# Fitting a nanobody to the helices of a HEPN domain

How can a binder cover exposed methionine, leucine and tyrosine side chains while satisfying the charged groups around them? This was the problem posed by a helical site on a HEPN domain-containing protein from the Microgenomates group.

Target sequence: MNTYISLSSLAMDLDRVSLGLYRKSYKMADRFTQEALKRKKEIDTRKVKPYVAKLLDDMERSLQSRDYVRKAEDALMYSTLFQNAALKSK

Starting nanobody: QVQLQESGGGTVQPGGSLKLSCSAAPESNVRPVFFGWFRQAPGQEREFVAGILWRPGNIYYADSVKGRFTISRDNAMNAVYLQMNSVKAEDTAVYYCAALLPKPSGGGLSEEMYWGQGTQVTVSS

Predicted structure:
Amino acid sequence: MNTYISLSSLAMDLDRVSLGLYRKSYKMADRFTQEALKRKKEIDTRKVKPYVAKLLDDMERSLQSRDYVRKAEDALMYSTLFQNAALKSK
Amino acid sequence: QVQLQESGGGTVQPGGSLKLSCSAAPESNVRPVFFGWFRQAPGQEREFVAGILWRPGNIYYADSVKGRFTISRDNAMNAVYLQMNSVKAEDTAVYYCAALLPKPSGGGLSEEMYWGQGTQVTVSS
Repeated sequence: MNTYISLSSLAMDLDRVSLGLYRKSYKMADRFTQEALKRKKEIDTRKVKPYVAKLLDDMERSLQSRDYVRKAEDALMYSTLFQNAALKSK
Repeated sequence: QVQLQESGGGTVQPGGSLKLSCSAAPESNVRPVFFGWFRQAPGQEREFVAGILWRPGNIYYADSVKGRFTISRDNAMNAVYLQMNSVKAEDTAVYYCAALLPKPSGGGLSEEMYWGQGTQVTVSS
């Protein structure tokens, strides 16, 4: 799968995690948390810039937080950063 | 609209040093959650150089600048700095500041990346 598409799809998953947590739709947030983690595992880190690889690891760690406010804020941040990284990988 | 003010560009000799600065206007009343520097050399795509997150300890560098460049920020001034040491000819580029800011919206769930106009750094003898 194209790395650009994978990063854009991950960004969309994380946006939905943030939205789900904000609206207290925890089933939605959990579903998209799992989708984001699955997609992260599918990304070949050798094909992304090193800073993106580090962001991916930090993002995965942030999704394990039990602080839903912080998790939602971080998910939105990572979503935006990965969306911008996807544009640059074109 | 948020405006980023870049400064510090110029000409520097190989092995020299230069410090770039970027600030978001204080009247925005919005603190960036990410500040970063990107660069673009002629005929090349814009590439990431360094970035720093709101929370301490989350600093990111491109491999090509690790050990030579240092990013820092001043939260009171809404500013980010790039200390460029041991510069090389390959560092010649237009350097762009980027900031991730929350958008004012009814949902409160939007963030947007803002870009500066760029500042030229030229490494030459």

Numbering is sequential along each chain. All structures and effects of edits were inferred from computer predictions, not measured. Each design was built on the best so far, called the baseline. Edits always refer to the binder.

## 1. I59T+G107V

I59 in CDR2 grazed target K54, while G107 in CDR3 had no stable partner. The variant's affinity was estimated to be higher than the starting design's, making it the baseline. T59 formed a backbone hydrogen bond to target K54, a plausible source of the gain, although the edits were not separated. V107 remained unengaged.

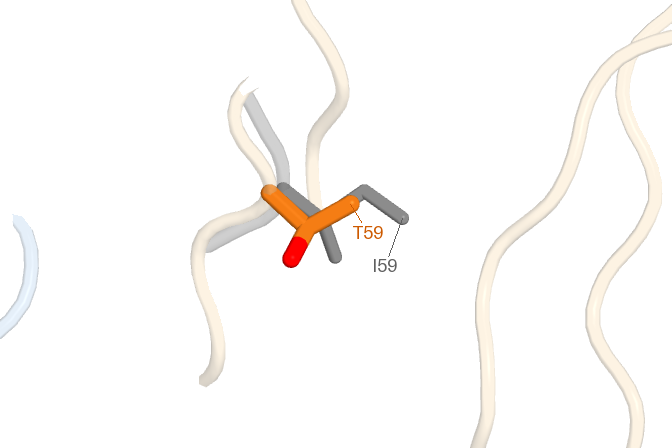
I59T, with no target residue near enough to draw; close-ups show old side chains in gray, new ones in orange and target residues in blue. These views use one predicted model apiece and draw its polar contacts as dashes; the text goes by what most predictions agree on, which may be fewer bonds.

## 2. L53I+P104Y+G108Y+M113Q

L53 in CDR2 rested on target M77 and Y78. In CDR3, P104 had no stable partner, G108 brushed target Y22, and M113 brushed target L81. Following these edits, predicted binding was greatly enhanced, and all were carried forward.

Y104 lay against target Y22 and E73 and hydrogen-bonded to the glutamate. I53 kept the leucine's partners, while Y108 and Q113 made only glancing contacts. Y104 seemed the likeliest contributor, though this design alone could not establish that.

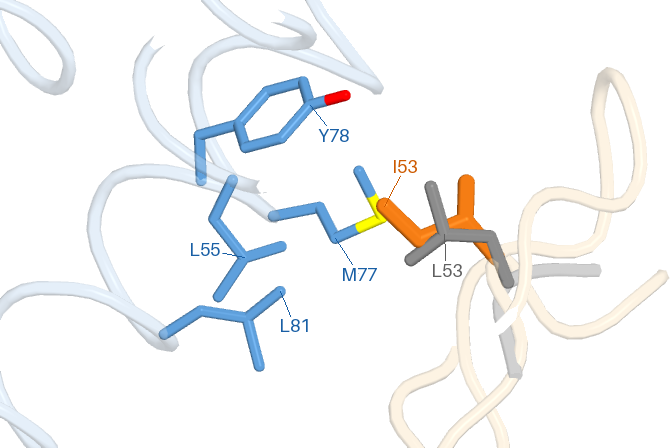
L53I beside target L55, M77, Y78 and L81.

## 3. Y104F

This edit removed the hydroxyl from the ring touching target Y22 and E73. The binder was expected to bind far less avidly than the baseline. It shifted, F104 settled on target L76, and binder G106 and L109 lost contacts with target Y22. The hydroxyl's bond to target E73 probably helped position the whole loop.

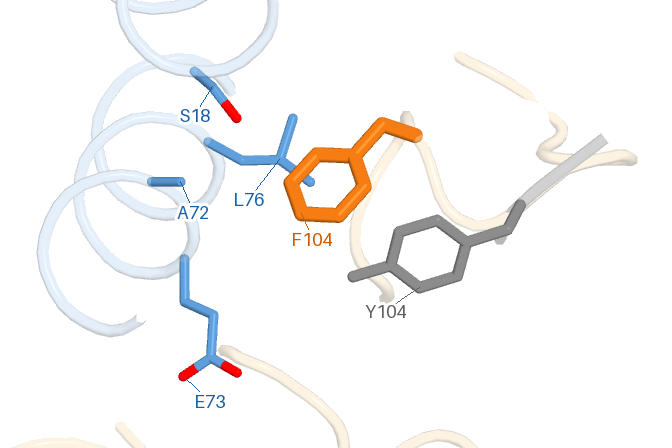
Y104F near target S18, A72, E73 and L76, with the old binder overlaid on the new pose.

## 4. L100M

L100 in CDR3 sat against target T80. The prediction for L100M was that binding went sharply down. Methionine also reached target L81, but Y104 lost its hold on target E73, and L109 left target A72. The longer side chain may have gained its contact by disturbing the rest of CDR3.

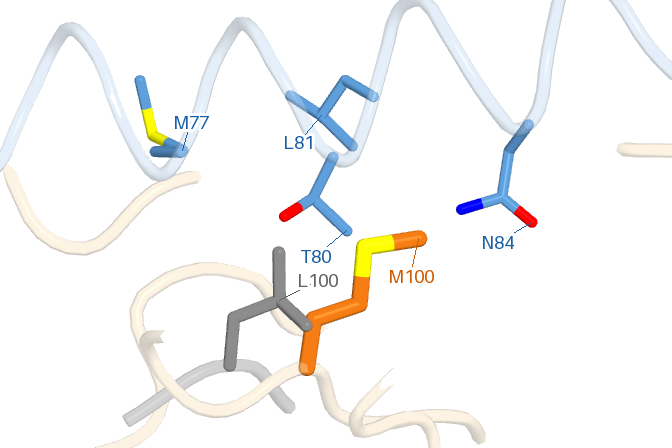
L100M beside target M77, T80, L81 and N84.

## 5. F34Y+Y104I

F34 in CDR1 covered target M77 and L81, while Y104 engaged target Y22 and E73. The mutant was predicted to bind far less avidly than the baseline. In a shifted pose, Y34 kept only target L81, and I104 had no lasting contact. Isoleucine offers neither ring nor hydroxyl, a possible explanation, although both positions changed together.

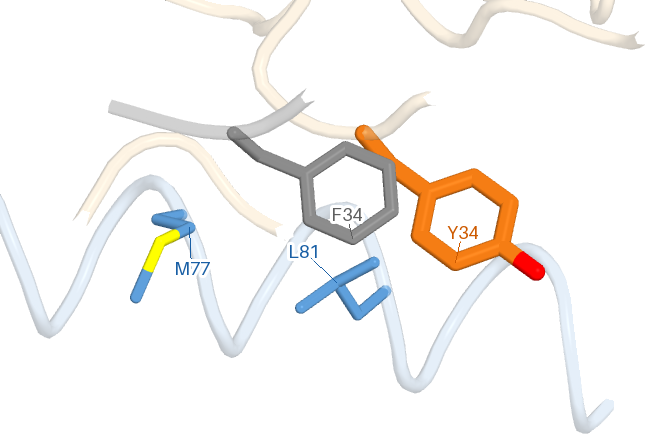
F34Y beside target M77 and L81.

## 6. F34L+Y60F+V107L+Y108G

Y60 in CDR2 lay on target K54 and L55 and hydrogen-bonded to target D58. F34 covered target M77 and L81, while V107 and Y108 skimmed target Y22 and R23. The variant's affinity was estimated to be lower than the baseline's.

L34 kept both partners and L107 gained a backbone hydrogen bond to target R23. F60 rested on target Y51 and L55 without bonding to target D58, so the missing hydroxyl was one possible cause.

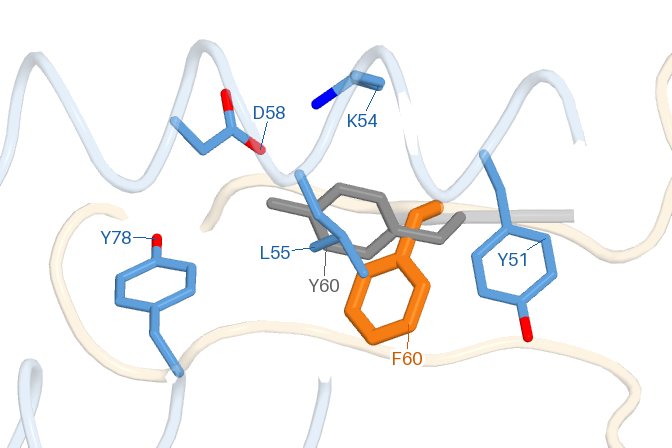
Y60F among target Y51, K54, L55, D58 and Y78.

## 7. Y60K

Lysine replaced the ring contacting target K54, L55 and D58. Following Y60K, modelled binding was greatly reduced. No reliable pose emerged, so new contacts could not be read. Although lysine can pair with aspartate, it probably could not replace the ring's broad packing surface.

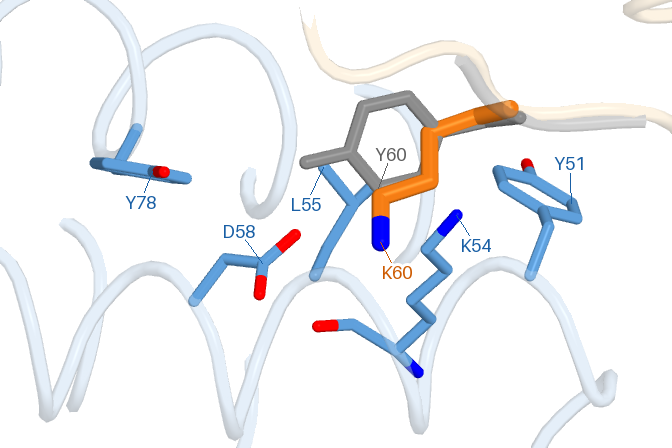
Y60K overlaid on the baseline pose, near target K54, L55 and D58.

## 8. R55Q+L100I

R55 in CDR2 formed a salt bridge with target E73 but lay against the like-charged target R70; L100 touched target T80. This binder was expected to bind less avidly than the baseline. Q55 made a backbone hydrogen bond to target R70, and I100 added target L81. Losing the salt bridge may have outweighed relief from repulsion, though isoleucine's branching could also have mattered.

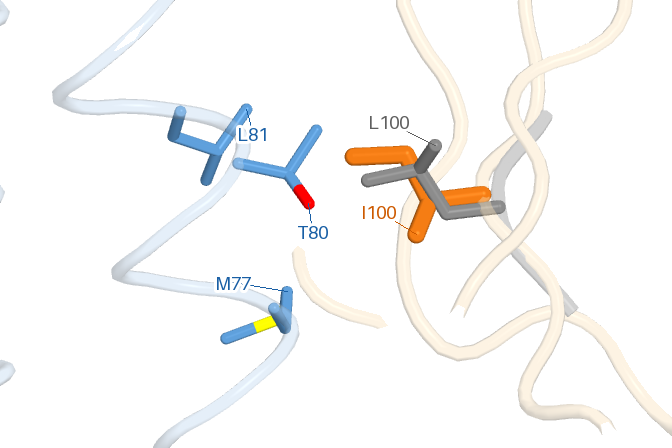
L100I beside target M77, T80 and L81.

## 9. Y104K

A flexible cation replaced the tyrosine at target Y22 and E73. The computed call was that binding fell steeply. The binder shifted, and K104 merely grazed target D15 instead of pairing with target E73. Opposite charge was apparently no substitute for a hydroxyl on a rigid ring.

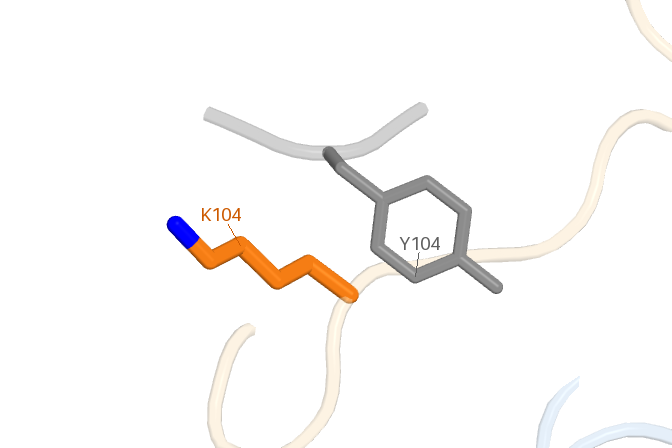
Y104K with the old binder overlaid on the new pose and no target residue within drawing range.

## 10. R55K+Y60D

R55 contacted target R70 and E73, and Y60 bonded to target D58. The mutant was predicted to bind much less avidly than the baseline. It could not be placed with confidence. Aspartate at binder position 60 plausibly sacrificed packing and repelled target D58, but the lysine's share was unknown.

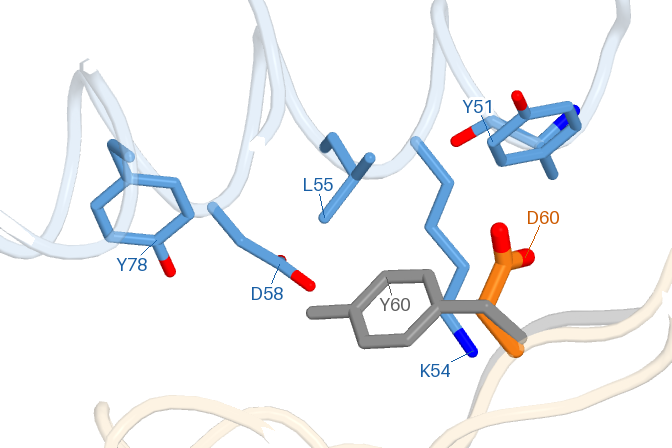
Y60D overlaid on the baseline pose, near target K54, L55 and D58.

## 11. N58D+Y60R+P102I+Y108F

Binder N58 and Y60 both hydrogen-bonded to target D58. P102 rested on target E73, and Y108 brushed target Y22 and R23. The variant's affinity was estimated to be far below the baseline's. Its pose was uncertain, but replacing both partners of the target aspartate, one with a like charge, was a plausible cause.

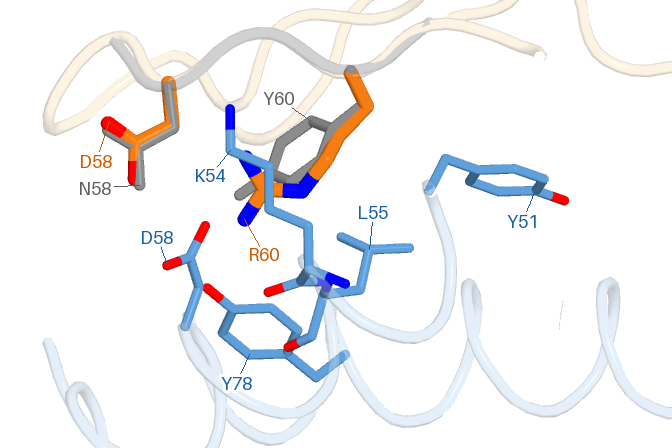
N58D+Y60R overlaid on the baseline pose, near target K54, L55 and D58.

## 12. Y60G+L100M+Y104I+L109I

L109 nestled against target Y22, A72 and E73, sharing that patch with Y104. Y60 engaged target K54, L55 and D58, and L100 met target T80. Following these edits, computed binding was greatly reduced. No dependable pose was found, perhaps because CDR2 and CDR3 each lost a hydrogen-bonding ring.

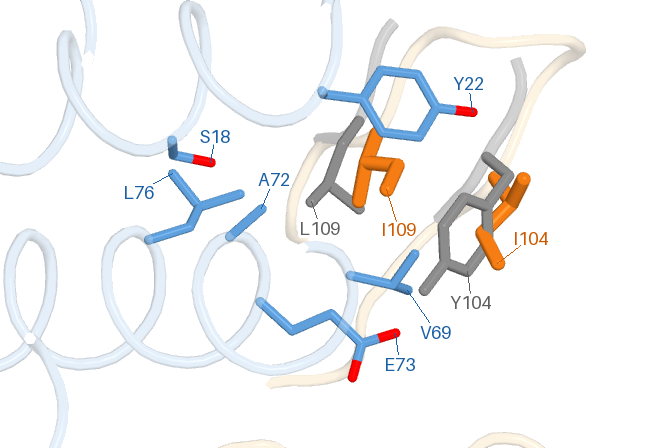
Y104I+L109I overlaid on the baseline pose, near target Y22, A72, E73 and L76.

## 13. V33P+F34Q+Y60D+L109F

V33 and F34 shared target M77, Y60 bonded to target D58, and L109 met target Y22, A72 and E73. This binder was expected to bind far less avidly than the baseline. Its placement was unresolved, so contacts offered no explanation, though trading two rings for polar side chains may have cost packing.

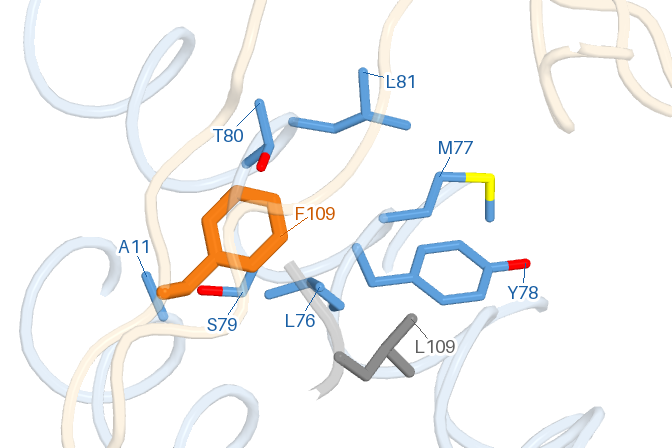
L109F overlaid on the baseline pose, with target residues including L76, M77 and T80.

## 14. G106I

G106 in CDR3 made a backbone hydrogen bond to target Y22. The prediction for G106I was that binding dropped sharply. I106 only brushed that tyrosine, and gains elsewhere, including a salt bridge from R55 to target D74, did not compensate. Glycine probably allowed a backbone shape that isoleucine resisted.

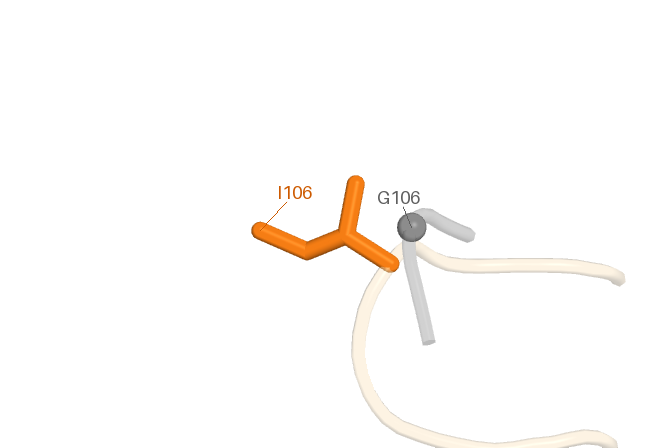
G106I, with no target residue near enough to draw.

## 15. F34Y

This edit added a hydroxyl to the ring covering target M77 and L81. The mutant was predicted to bind more avidly than the baseline, and replaced it. Y34 kept both partners, while Y60 gained target Y51. No new hydrogen bond explained the gain; subtle reseating may have. The loss in design 5 therefore probably came from Y104I.

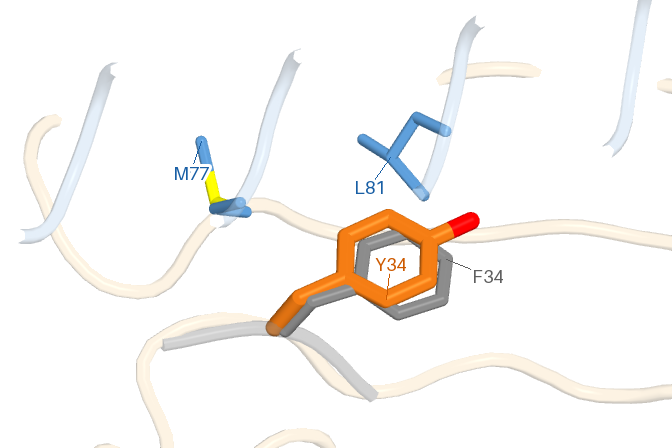
F34Y beside target M77 and L81.

## 16. V33L

V33 in CDR1 rested on target M77. The variant's affinity was estimated to be lower than the new baseline's. L33 also reached target E73, but P102 and Y104 stopped packing there, and E111 lost its hydrogen bond to the backbone of target M77. The larger side chain may have crowded CDR3.

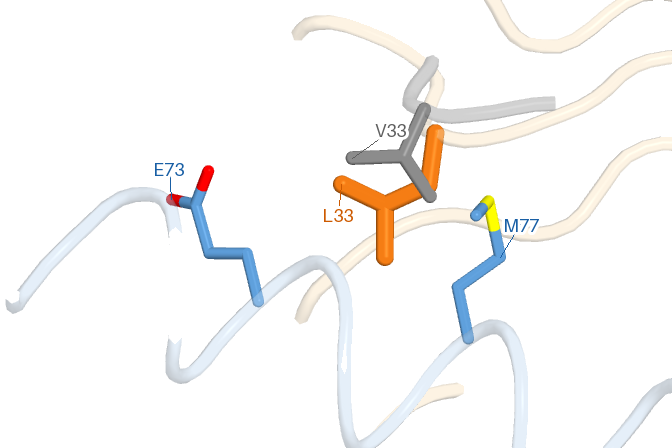
V33L beside target E73 and M77.

## What the target wants

Design 15 was the best overall, with a confidently modelled interface and predicted binding far above the start. It carried F34Y+L53I+I59T+P104Y+G107V+G108Y+M113Q.

Final sequence: QVQLQESGGGTVQPGGSLKLSCSAAPESNVRPVYFGWFRQAPGQEREFVAGIIWRPGNTYYADSVKGRFTISRDNAMNAVYLQMNSVKAEDTAVYYCAALLPKYSGVYLSEEQYWGQGTQVTVSS

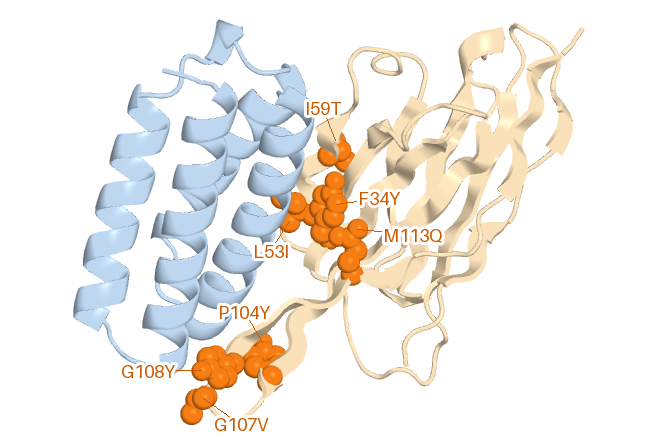
The final complex, with the target pale blue, the binder pale orange and side chains changed from the start as orange spheres.

The predictions favored binder tyrosines at 60 and 104, each combining ring packing with a hydrogen bond to a target carboxylate, D58 and E73 respectively. Between them, binder V33, Y34 and I53 covered the hydrophobic patch of target M77, Y78 and L81, with tyrosine preferred to phenylalanine at 34. In CDR3, the models favored leucine at 100, against target T80, and glycine at 106, bonded to target Y22. Binder R55, N58 and L109 also contacted the target, but were never edited alone.

The predictions argued against replacing tyrosine 60 or 104, even with a complementary charge, and against bulk at 106. They also disfavored longer side chains at 33 and 100, which each gained a local contact while loosening the hold of Y104 on target E73.